User: The target is the DUF721 domain-containing protein from Sphaerotilaceae.
Target sequence: MPAPTPIADALRGHNALNRLGQGLQDARRRFEAIAPALPAALAAQLQPGQVDDDGWTLMAANSAVAAKLRQLLPRLEERLHKADLHPARIRVRLLQR
Starting antibody, heavy and light variable domains, each numbered straight along its own chain: VH: DVQLQESGPGLVKPSQSLSLTCTVTGYSITDINNYNWIRQFPGNKLEWMGYINQIGVTRYNPSLKSRISITRDTSKNQFFLQLNSVTTEDTATYYCAINSENTFYWGQGTLVTVSA VL: DIVLTQSPTIMSVSPGEKVTLTCSASSSVNSDYLYWYQQKPGSSPKVWIYSASKLASGVPARFSGSGSGTSYSLTISSMEAEDAASYFCLQQYQTPLTFGGGTKLELK

Here is the predicted structure of the unmutated complex.
């Protein structure tokens, strides 16, 4: 198995930085799109996370917040879909402290 | 521990812009929260103006949407209010506030008077 | 917008009397996001009751909150001089966030 060339390593590094930048920008766009459907008290306890090919992660401050967020997911995912933000799937995780 | 302090001019002329700074100490504005502006009119009526969150997303009261801008400078741990085209009806005490334990913690407030 | 209506604007109450303040919403509010604030002259508002019925830290046990949907109340079982203040309800359920117009509670 040949070792990667220096050019291939540079391209992988560049692509990783692009994906990180796009992920942060995508998280911001997605949070802006769902904000009208979030109670402000609830939104203040959410941390937008990464966007990948399977969906978008929202981290909740605790399990009670996560349960409330899960009740809203259909409406939130619909807003992402209407804003043409794909994949429109949201994963809920607990914020690790 | 956590302190919020409003600052800015106390007097603004009609048709100009109102600009205020909230300086936060003891808490990073990059931490999960909504960073709010709320004002209280003479006669004590309260109005939520809007917020900016930890990733720069804003939400504004529709009553102010064409006139309001909330921004931040994370390196100074500050967030800002700009309200354009003010009238005497914008005379109020302006508060910055953050969410904690399912409620607002408020700054001391700063009075802004709009008069010629 | 959810309009919160507090009436009357001013209420005068004798020491020791039971006080009930009301807050009516124009549409249903999830009680988890219904709050009461106390404000005295020269000070910023302070949270008094959160989630409709839970007392904030340091609030005397003579205070209670109740309600759901469109109707909420704050009750003081026995009025004391230090309770004279303005009281506001707030909803953080839908944006824009809205406050009631307030009730000024005076000692008679």
Every structure and every verdict here is computed by a predictive model; none of it is measured in an assay. Each round is compared with the parent, meaning the best design so far. The first replacement is light Y33R, in CDR-L1. What does Y33 do, and what happens when it becomes arginine?

Advisor: In the parent, light Y33 rests against the target's P39 and A41. The arginine version is a poorer predicted binder, so the parent stays. The model no longer places the antibody with confidence, which leaves no new contacts to read. A likely reason is that a charged side chain is a poor match for a proline and an alanine, where the tyrosine offered an aromatic ring.

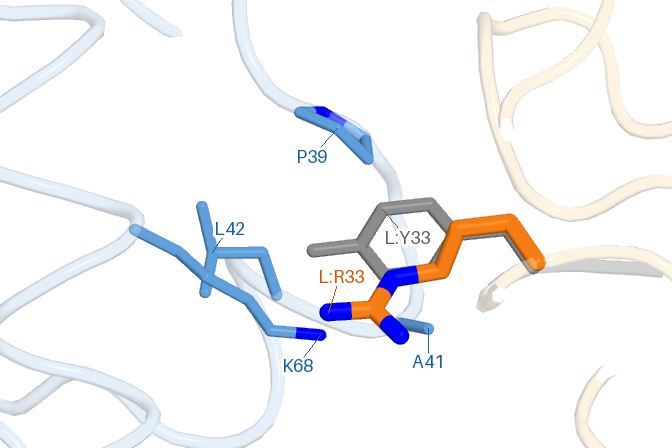
Light Y33R near the target's P39, A41, L42 and K68, with the old side chain gray, the new one orange and the target's residues blue, the variant laid onto the earlier design's pose. In every panel, a dashed line is a polar contact in that particular model; the discussion ignores those that don't recur across predictions.

User: Next is heavy Y51R, in CDR-H2. Is Y51 an important contact?

Advisor: Not by touch alone: heavy Y51 only grazes the target's A35. Even so, the replacement is predicted to be harmful, and the parent is kept. The arginine design has no trustworthy placement on the target. So slight a contact doesn't explain the loss. Perhaps Y51 matters more for supporting its own loop than for touching the target, but that is a guess.

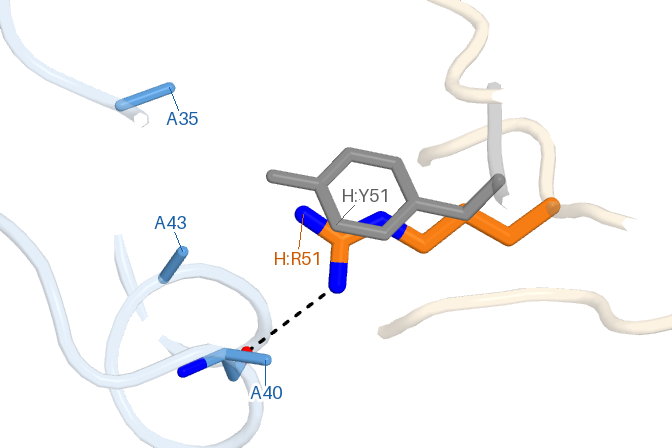
Heavy Y51R near the target's A35, A40 and A43.

User: Now three replacements together: heavy I32M in CDR-H1, heavy R59S in CDR-H2 and light Y33L in CDR-L1. What were the old residues doing?

Advisor: Heavy I32 packs against the target's Q45, L46 and Q47, heavy R59 lies against A35 and P36, and light Y33 covers P39 and A41. With all three changed, the design is less likely to bind, by the model, and the parent is unchanged. The predicted pose is too uncertain to show what M32, S59 or L33 would touch. Three contact points change at once, so the loss can't be pinned on any one of them.

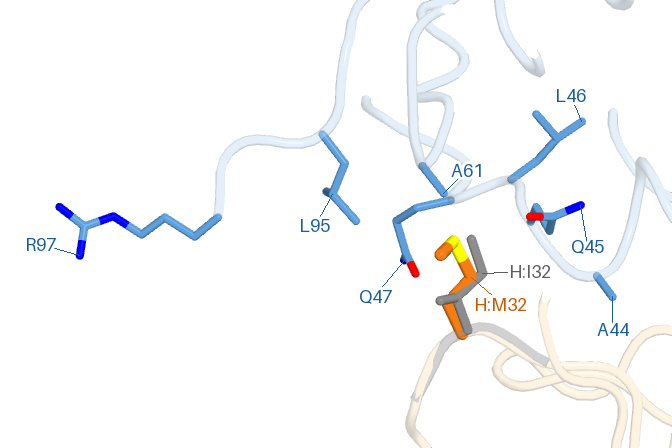
Heavy I32M near the target's A44, Q45, L46, Q47, A61, L95 and R97.

User: Another set of three: heavy I32L, heavy Y51R and light Y33F. I32 and Y33 have the contacts you just described, and Y51 skims A35. How does this set do?

Advisor: Predicted affinity is lower than the parent's, so none of the three is carried forward. Once more the model can't settle on a binding pose. Heavy Y51R was already harmful alone in the predictions and may account for the result. That leaves I32L and Y33F, both mild changes of shape, without a fair test.

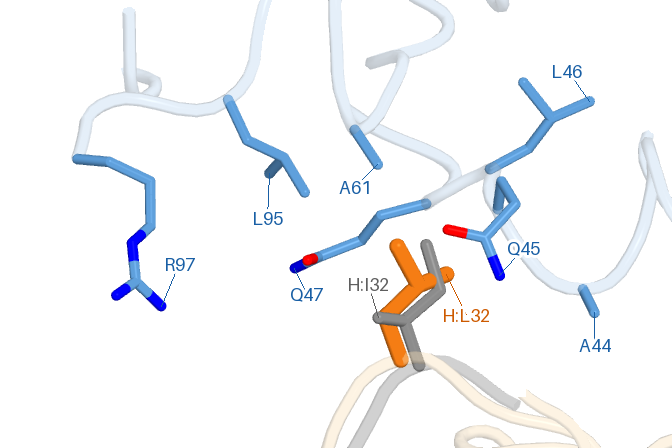
Heavy I32L near the target's A44, Q45, L46, Q47, A61, L95 and R97.

User: The next round has one replacement, heavy N34L in CDR-H1. The asparagine's side chain hydrogen-bonds to the backbone of the target's A40, and it also packs on A44. What does leucine do there?

Advisor: It brings a large predicted gain, and N34L becomes part of the new parent. The hydrogen bond is gone, but L34 packs against both A40 and A44, and heavy I55 now also reaches the target's A27. The probable reason is polarity: a nonpolar side chain suits a surface made of alanines, and here that seems to outweigh one lost hydrogen bond.

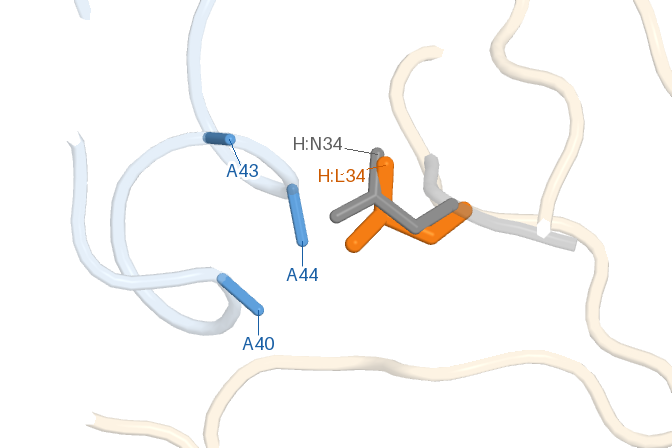
Heavy N34L near the target's A40, A43 and A44.

User: With L34 in place, consider light Y93F in CDR-L3. It removes only the hydroxyl from a tyrosine that packs on the target's P39. Does that matter?

Advisor: Hardly at all: the replacement is predicted to be harmless, about level with the parent, and it isn't adopted. F93 touches L38 and P39 only lightly, while the side chain of its neighbor, light Q92, picks up a hydrogen bond to the backbone of A41. The tyrosine's hydroxyl is probably not needed here.

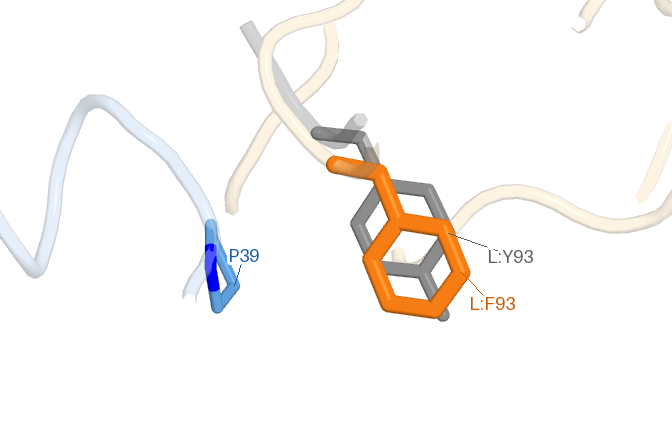
Light Y93F near the target's P39.

User: Back to CDR-H1, with heavy I32Y tried alone. In the current parent, I32 packs on the target's Q45, L46, Q47 and L95. Can tyrosine take over?

Advisor: The model predicts a large loss, and the parent keeps its isoleucine. No confident arrangement emerges with Y32, so its contacts can't be described. Size is the likeliest problem, since a bulky aromatic side chain has to fit where a compact isoleucine already touches four residues.

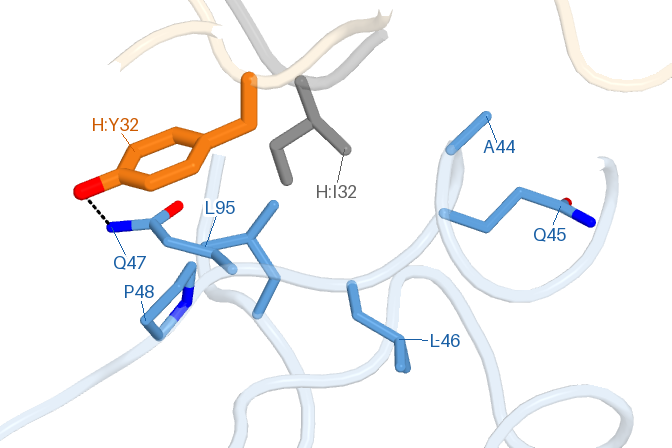
Heavy I32Y near the target's A44, Q45, L46, Q47, P48 and L95.

User: Heavy V57M, in CDR-H2, swaps one nonpolar side chain for a longer one. V57 packs on the target's R28, F31 and E32. Does the extra length help?

Advisor: It makes a poorer predicted binder, so V57 stays. This time the pose can be read. M57 still packs on R28 and F31 but trades E32 for P48. Elsewhere, heavy R59 forms a salt bridge with E32, and heavy N33 gains a backbone-to-backbone hydrogen bond with A44. Against that, heavy I55 loses its packing on A27 and R28 and its own backbone's hydrogen bond to R28. The longer side chain may be disturbing I55, at a cost greater than the gains.

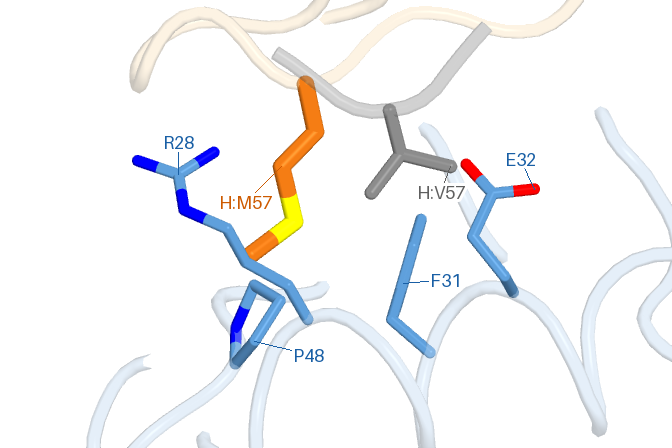
Heavy V57M near the target's R28, F31, E32 and P48.

User: Next, heavy N99T in CDR-H3. The parent's N99 makes only a faint contact with the target's A44. Is threonine an easy substitute?

Advisor: No, the predicted loss is large, and N99 is retained. T99 brushes A44 just as faintly as the asparagine did. The one other recorded difference is that heavy I55 no longer packs on A27. These contacts don't account for so big a drop, and the cause stays open.

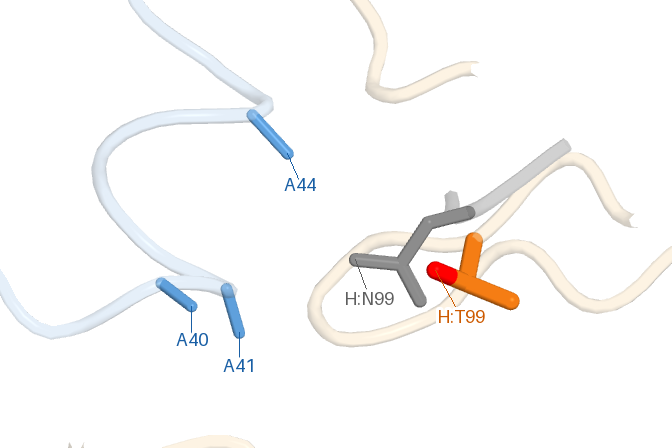
Heavy N99T near the target's A40, A41 and A44.

User: Heavy position 51 again, now Y51L. The tyrosine still only skims A35. Does an uncharged, nonpolar side chain fare differently from arginine?

Advisor: It fares badly too: Y51L is far less likely to bind than the parent, by the model, and is dropped. Confidence in the pose is lost again. Charge therefore can't be the whole story at this position, because leucine has none. The direct contact is still too small to explain the result.

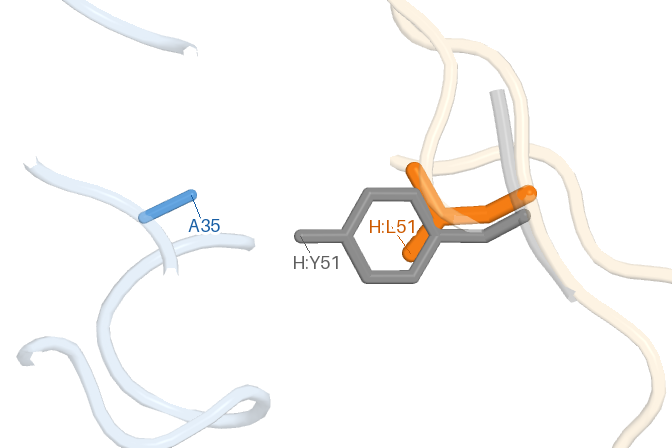
Heavy Y51L near the target's A35, the variant laid onto the earlier design's pose.

User: Now light Q92D in CDR-L3. Q92 holds the target's A40 through a hydrogen bond between the two backbones. What does a shorter, acidic side chain change?

Advisor: This one is a predicted gain, and Q92D joins heavy N34L in the new parent. The backbone pairing with A40 survives. D92 also packs on A40, and its side chain hydrogen-bonds to the backbone of A41. In exchange, light D32 loses its salt bridge with the target's K68. The gain probably comes from the added polar contact at A41, which the parent's glutamine didn't make.

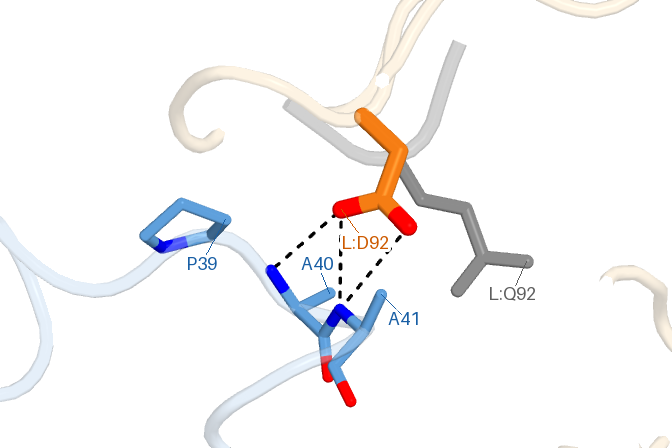
Light Q92D near the target's P39, A40 and A41.

User: Staying in CDR-L3, the next replacement is light L97F. L97 packs on the target's A40. Is there room for a ring?

Advisor: Apparently not. Predicted affinity is much lower, and the parent keeps L97. The model finds no dependable pose with F97, so any clash is inferred rather than seen. The simplest reading is size: phenylalanine is bulkier than leucine, and the space beside A40 may be tight.

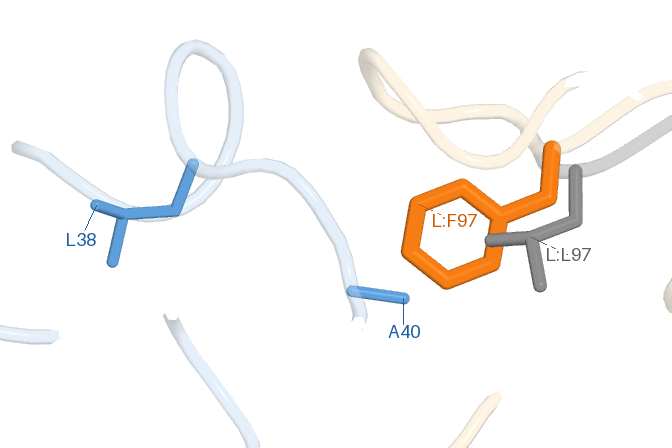
Light L97F near the target's L38 and A40.

User: Heavy N33V comes next, in CDR-H1. N33 sits beside the helpful L34 but has only a glancing contact with the target's A44. Does a nonpolar valine do better?

Advisor: It is predicted to be strongly harmful, and N33 remains. With V33 the placement becomes unreliable. A glancing contact can't explain a loss of this size. Valine does lack asparagine's polar group, which may matter within the antibody itself, though nothing in the contacts shows that.

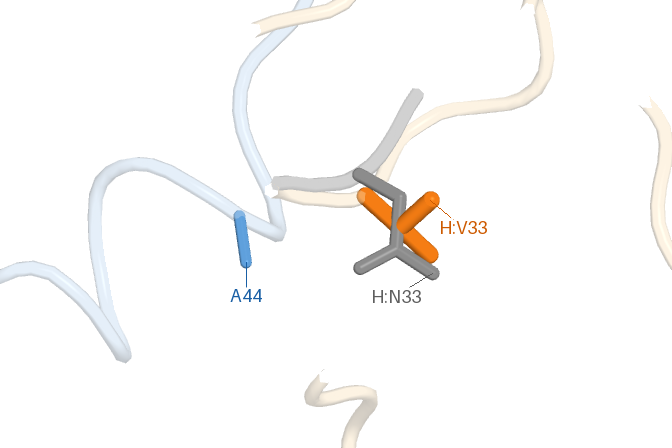
Heavy N33V near the target's A44.

User: Three heavy-chain replacements arrive together: L34F in CDR-H1, with Y51D and I55L in CDR-H2. What is at stake?

Advisor: Quite a lot. L34 packs on the target's A40, A43 and A44, and Y51 lightly touches A35 and A43. I55 packs on A27, R28 and P48, and its backbone hydrogen-bonds to R28. The combination is a far poorer predicted binder, and the parent stands. With no confident pose to examine, the blame can't be shared out among F34, D51 and L55.

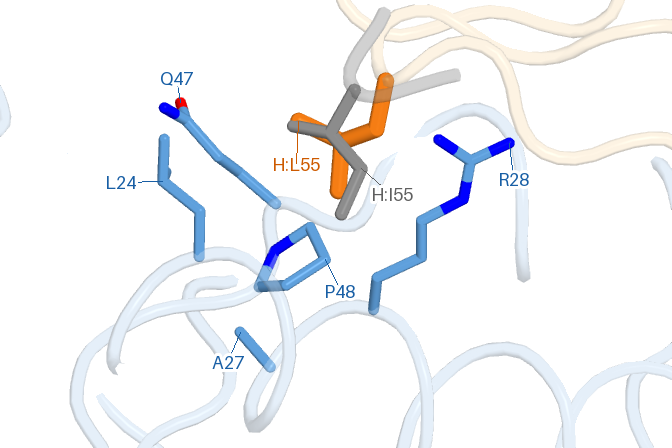
Heavy I55L near the target's L24, A27, R28, Q47 and P48.

User: Another heavy-chain trio: N33V and L34I in CDR-H1, plus Q54I in CDR-H2. N33 and L34 are as before, and Q54's side chain hydrogen-bonds to Q47 and to the backbone of L46. How does it compare?

Advisor: The model again predicts a large loss, and nothing is carried forward. The pose is too uncertain to interpret. N33V did similar harm alone, so it could be enough by itself, and L34I goes unjudged. Q54I is equally unproven, although isoleucine's side chain can't form the hydrogen bonds that glutamine makes.

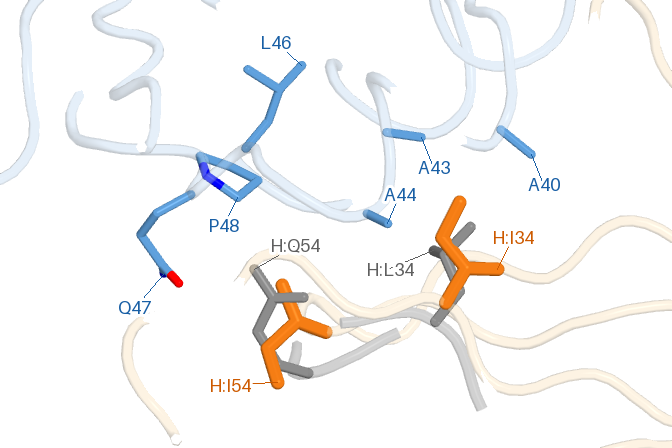
Heavy L34I and Q54I near the target's A40, A43, A44, L46, Q47 and P48, the variant laid onto the earlier design's pose.

User: Light position 93 returns with Y93L. In this parent, Y93 touches P39 only lightly. Does losing the aromatic ring make a difference?

Advisor: Next to none; the prediction is about even with the parent, which keeps its tyrosine. L93 makes similarly light contact with L38 and P39. Since the original side chain contributes so little touch here, there is probably little to lose.

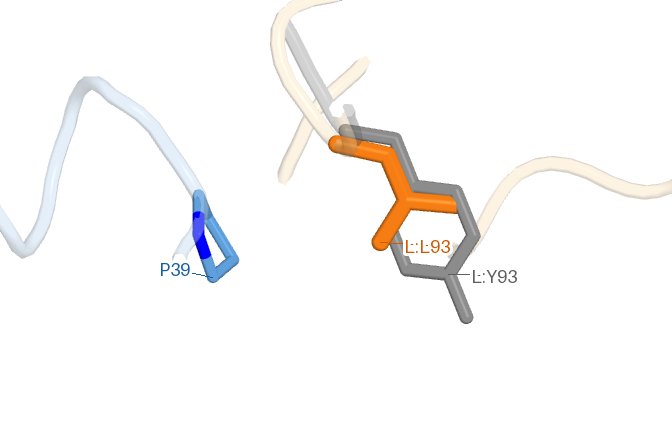
Light Y93L near the target's P39.

User: Now a set across both chains: heavy R59L in CDR-H2, heavy E101G in CDR-H3 and light L97N in CDR-L3. R59 packs on the target's A35 and P36, E101 has no steady contact, and L97 packs on A40. What does the model say?

Advisor: It predicts a large gain, and all three enter the new parent. L59 packs on P36, G101 comes lightly near A41, A44 and Q45, and N97 just touches A40. Light D32 regains its salt bridge with K68, and the side chain of light T95 hydrogen-bonds to the backbone of P36. Heavy N99 gives up its packing on A44. A nonpolar leucine does suit a proline, but the three were never separated, so the credit belongs to the set.

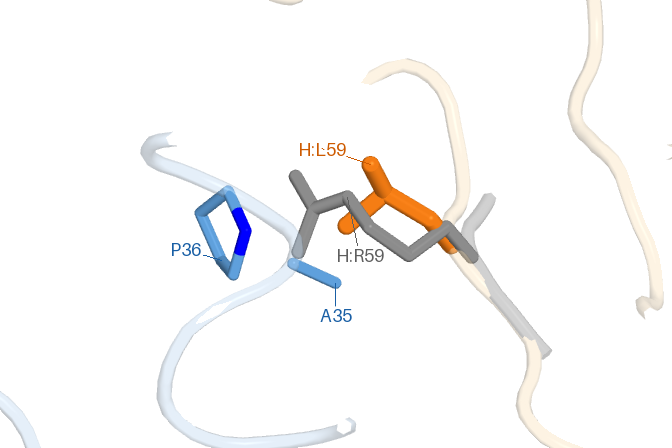
Heavy R59L near the target's A35 and P36.

User: Next is heavy Y51D by itself, in the improved parent. Y51 still makes slight contact with A35 and A43. Can aspartate stand in?

Advisor: No, it is much less likely to bind, by the model, and Y51 stays. The pose loses its confidence once more. Arginine, leucine and aspartate have now each failed alone in the predictions, so positive, nonpolar and negative side chains all fall short of tyrosine. The faint target contact still doesn't say why. This result also means Y51D could account for the earlier loss alongside L34F and I55L.

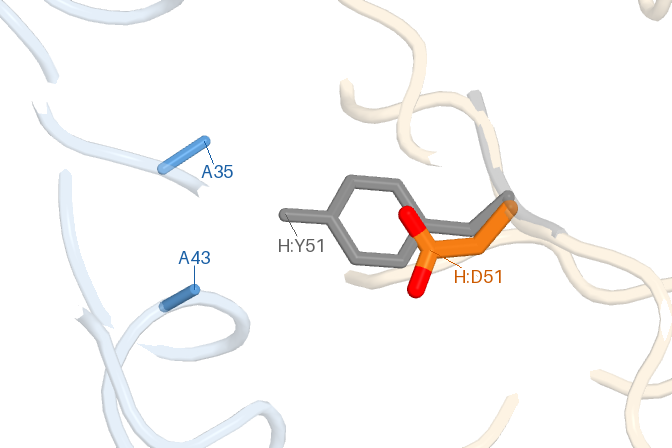
Heavy Y51D near the target's A35 and A43, the variant laid onto the earlier design's pose.

User: Which design stands as the overall best?

Advisor: It is the parent that carries heavy N34L, R59L and E101G with light Q92D and L97N. It is predicted to be far better than the start, with a confident interface.
Final design: VH: DVQLQESGPGLVKPSQSLSLTCTVTGYSITDINLYNWIRQFPGNKLEWMGYINQIGVTLYNPSLKSRISITRDTSKNQFFLQLNSVTTEDTATYYCAINSGNTFYWGQGTLVTVSA VL: DIVLTQSPTIMSVSPGEKVTLTCSASSSVNSDYLYWYQQKPGSSPKVWIYSASKLASGVPARFSGSGSGTSYSLTISSMEAEDAASYFCLQDYQTPNTFGGGTKLELK

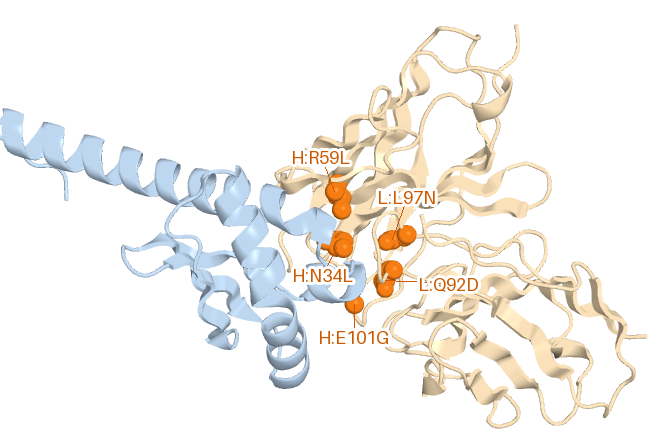
The whole final complex, with the target pale blue, the antibody pale orange and the side chains that differ from the start shown as orange spheres.

User: So what does this target want from a binder?

Advisor: The predictions favor a nonpolar center with a few well-placed polar contacts. At heavy 34, leucine suits the target's A40, A43 and A44; phenylalanine and isoleucine were tried only in losing sets, so they remain open. Heavy I32 fits against Q45, L46, Q47 and L95, where tyrosine is predicted to be harmful. Heavy I55 and V57 cover the stretch around R28, F31, E32 and P48, and a longer methionine at 57 is a predicted loss.

Polar contacts frame that center. Heavy Q54 bonds to L46 and Q47, which favors keeping it, though its replacement was never isolated. On the light chain, D92 serves A40 and A41, and D32 pairs its negative charge with K68.

Some positions favor caution. Keep heavy Y51, N33 and N99, whose replacements are predicted to do harm that their slight contacts don't explain. Keep light Y33 on P39 and A41, and avoid arginine there. Light 93 is tolerant, accepting phenylalanine or leucine with little change. At light 97, avoid a bulky phenylalanine; asparagine works alongside heavy L59 and G101, but its own share is unknown. One weak spot remains in the final model: heavy R72, in the framework, lies close to the target's R28, and two positive charges tend to repel.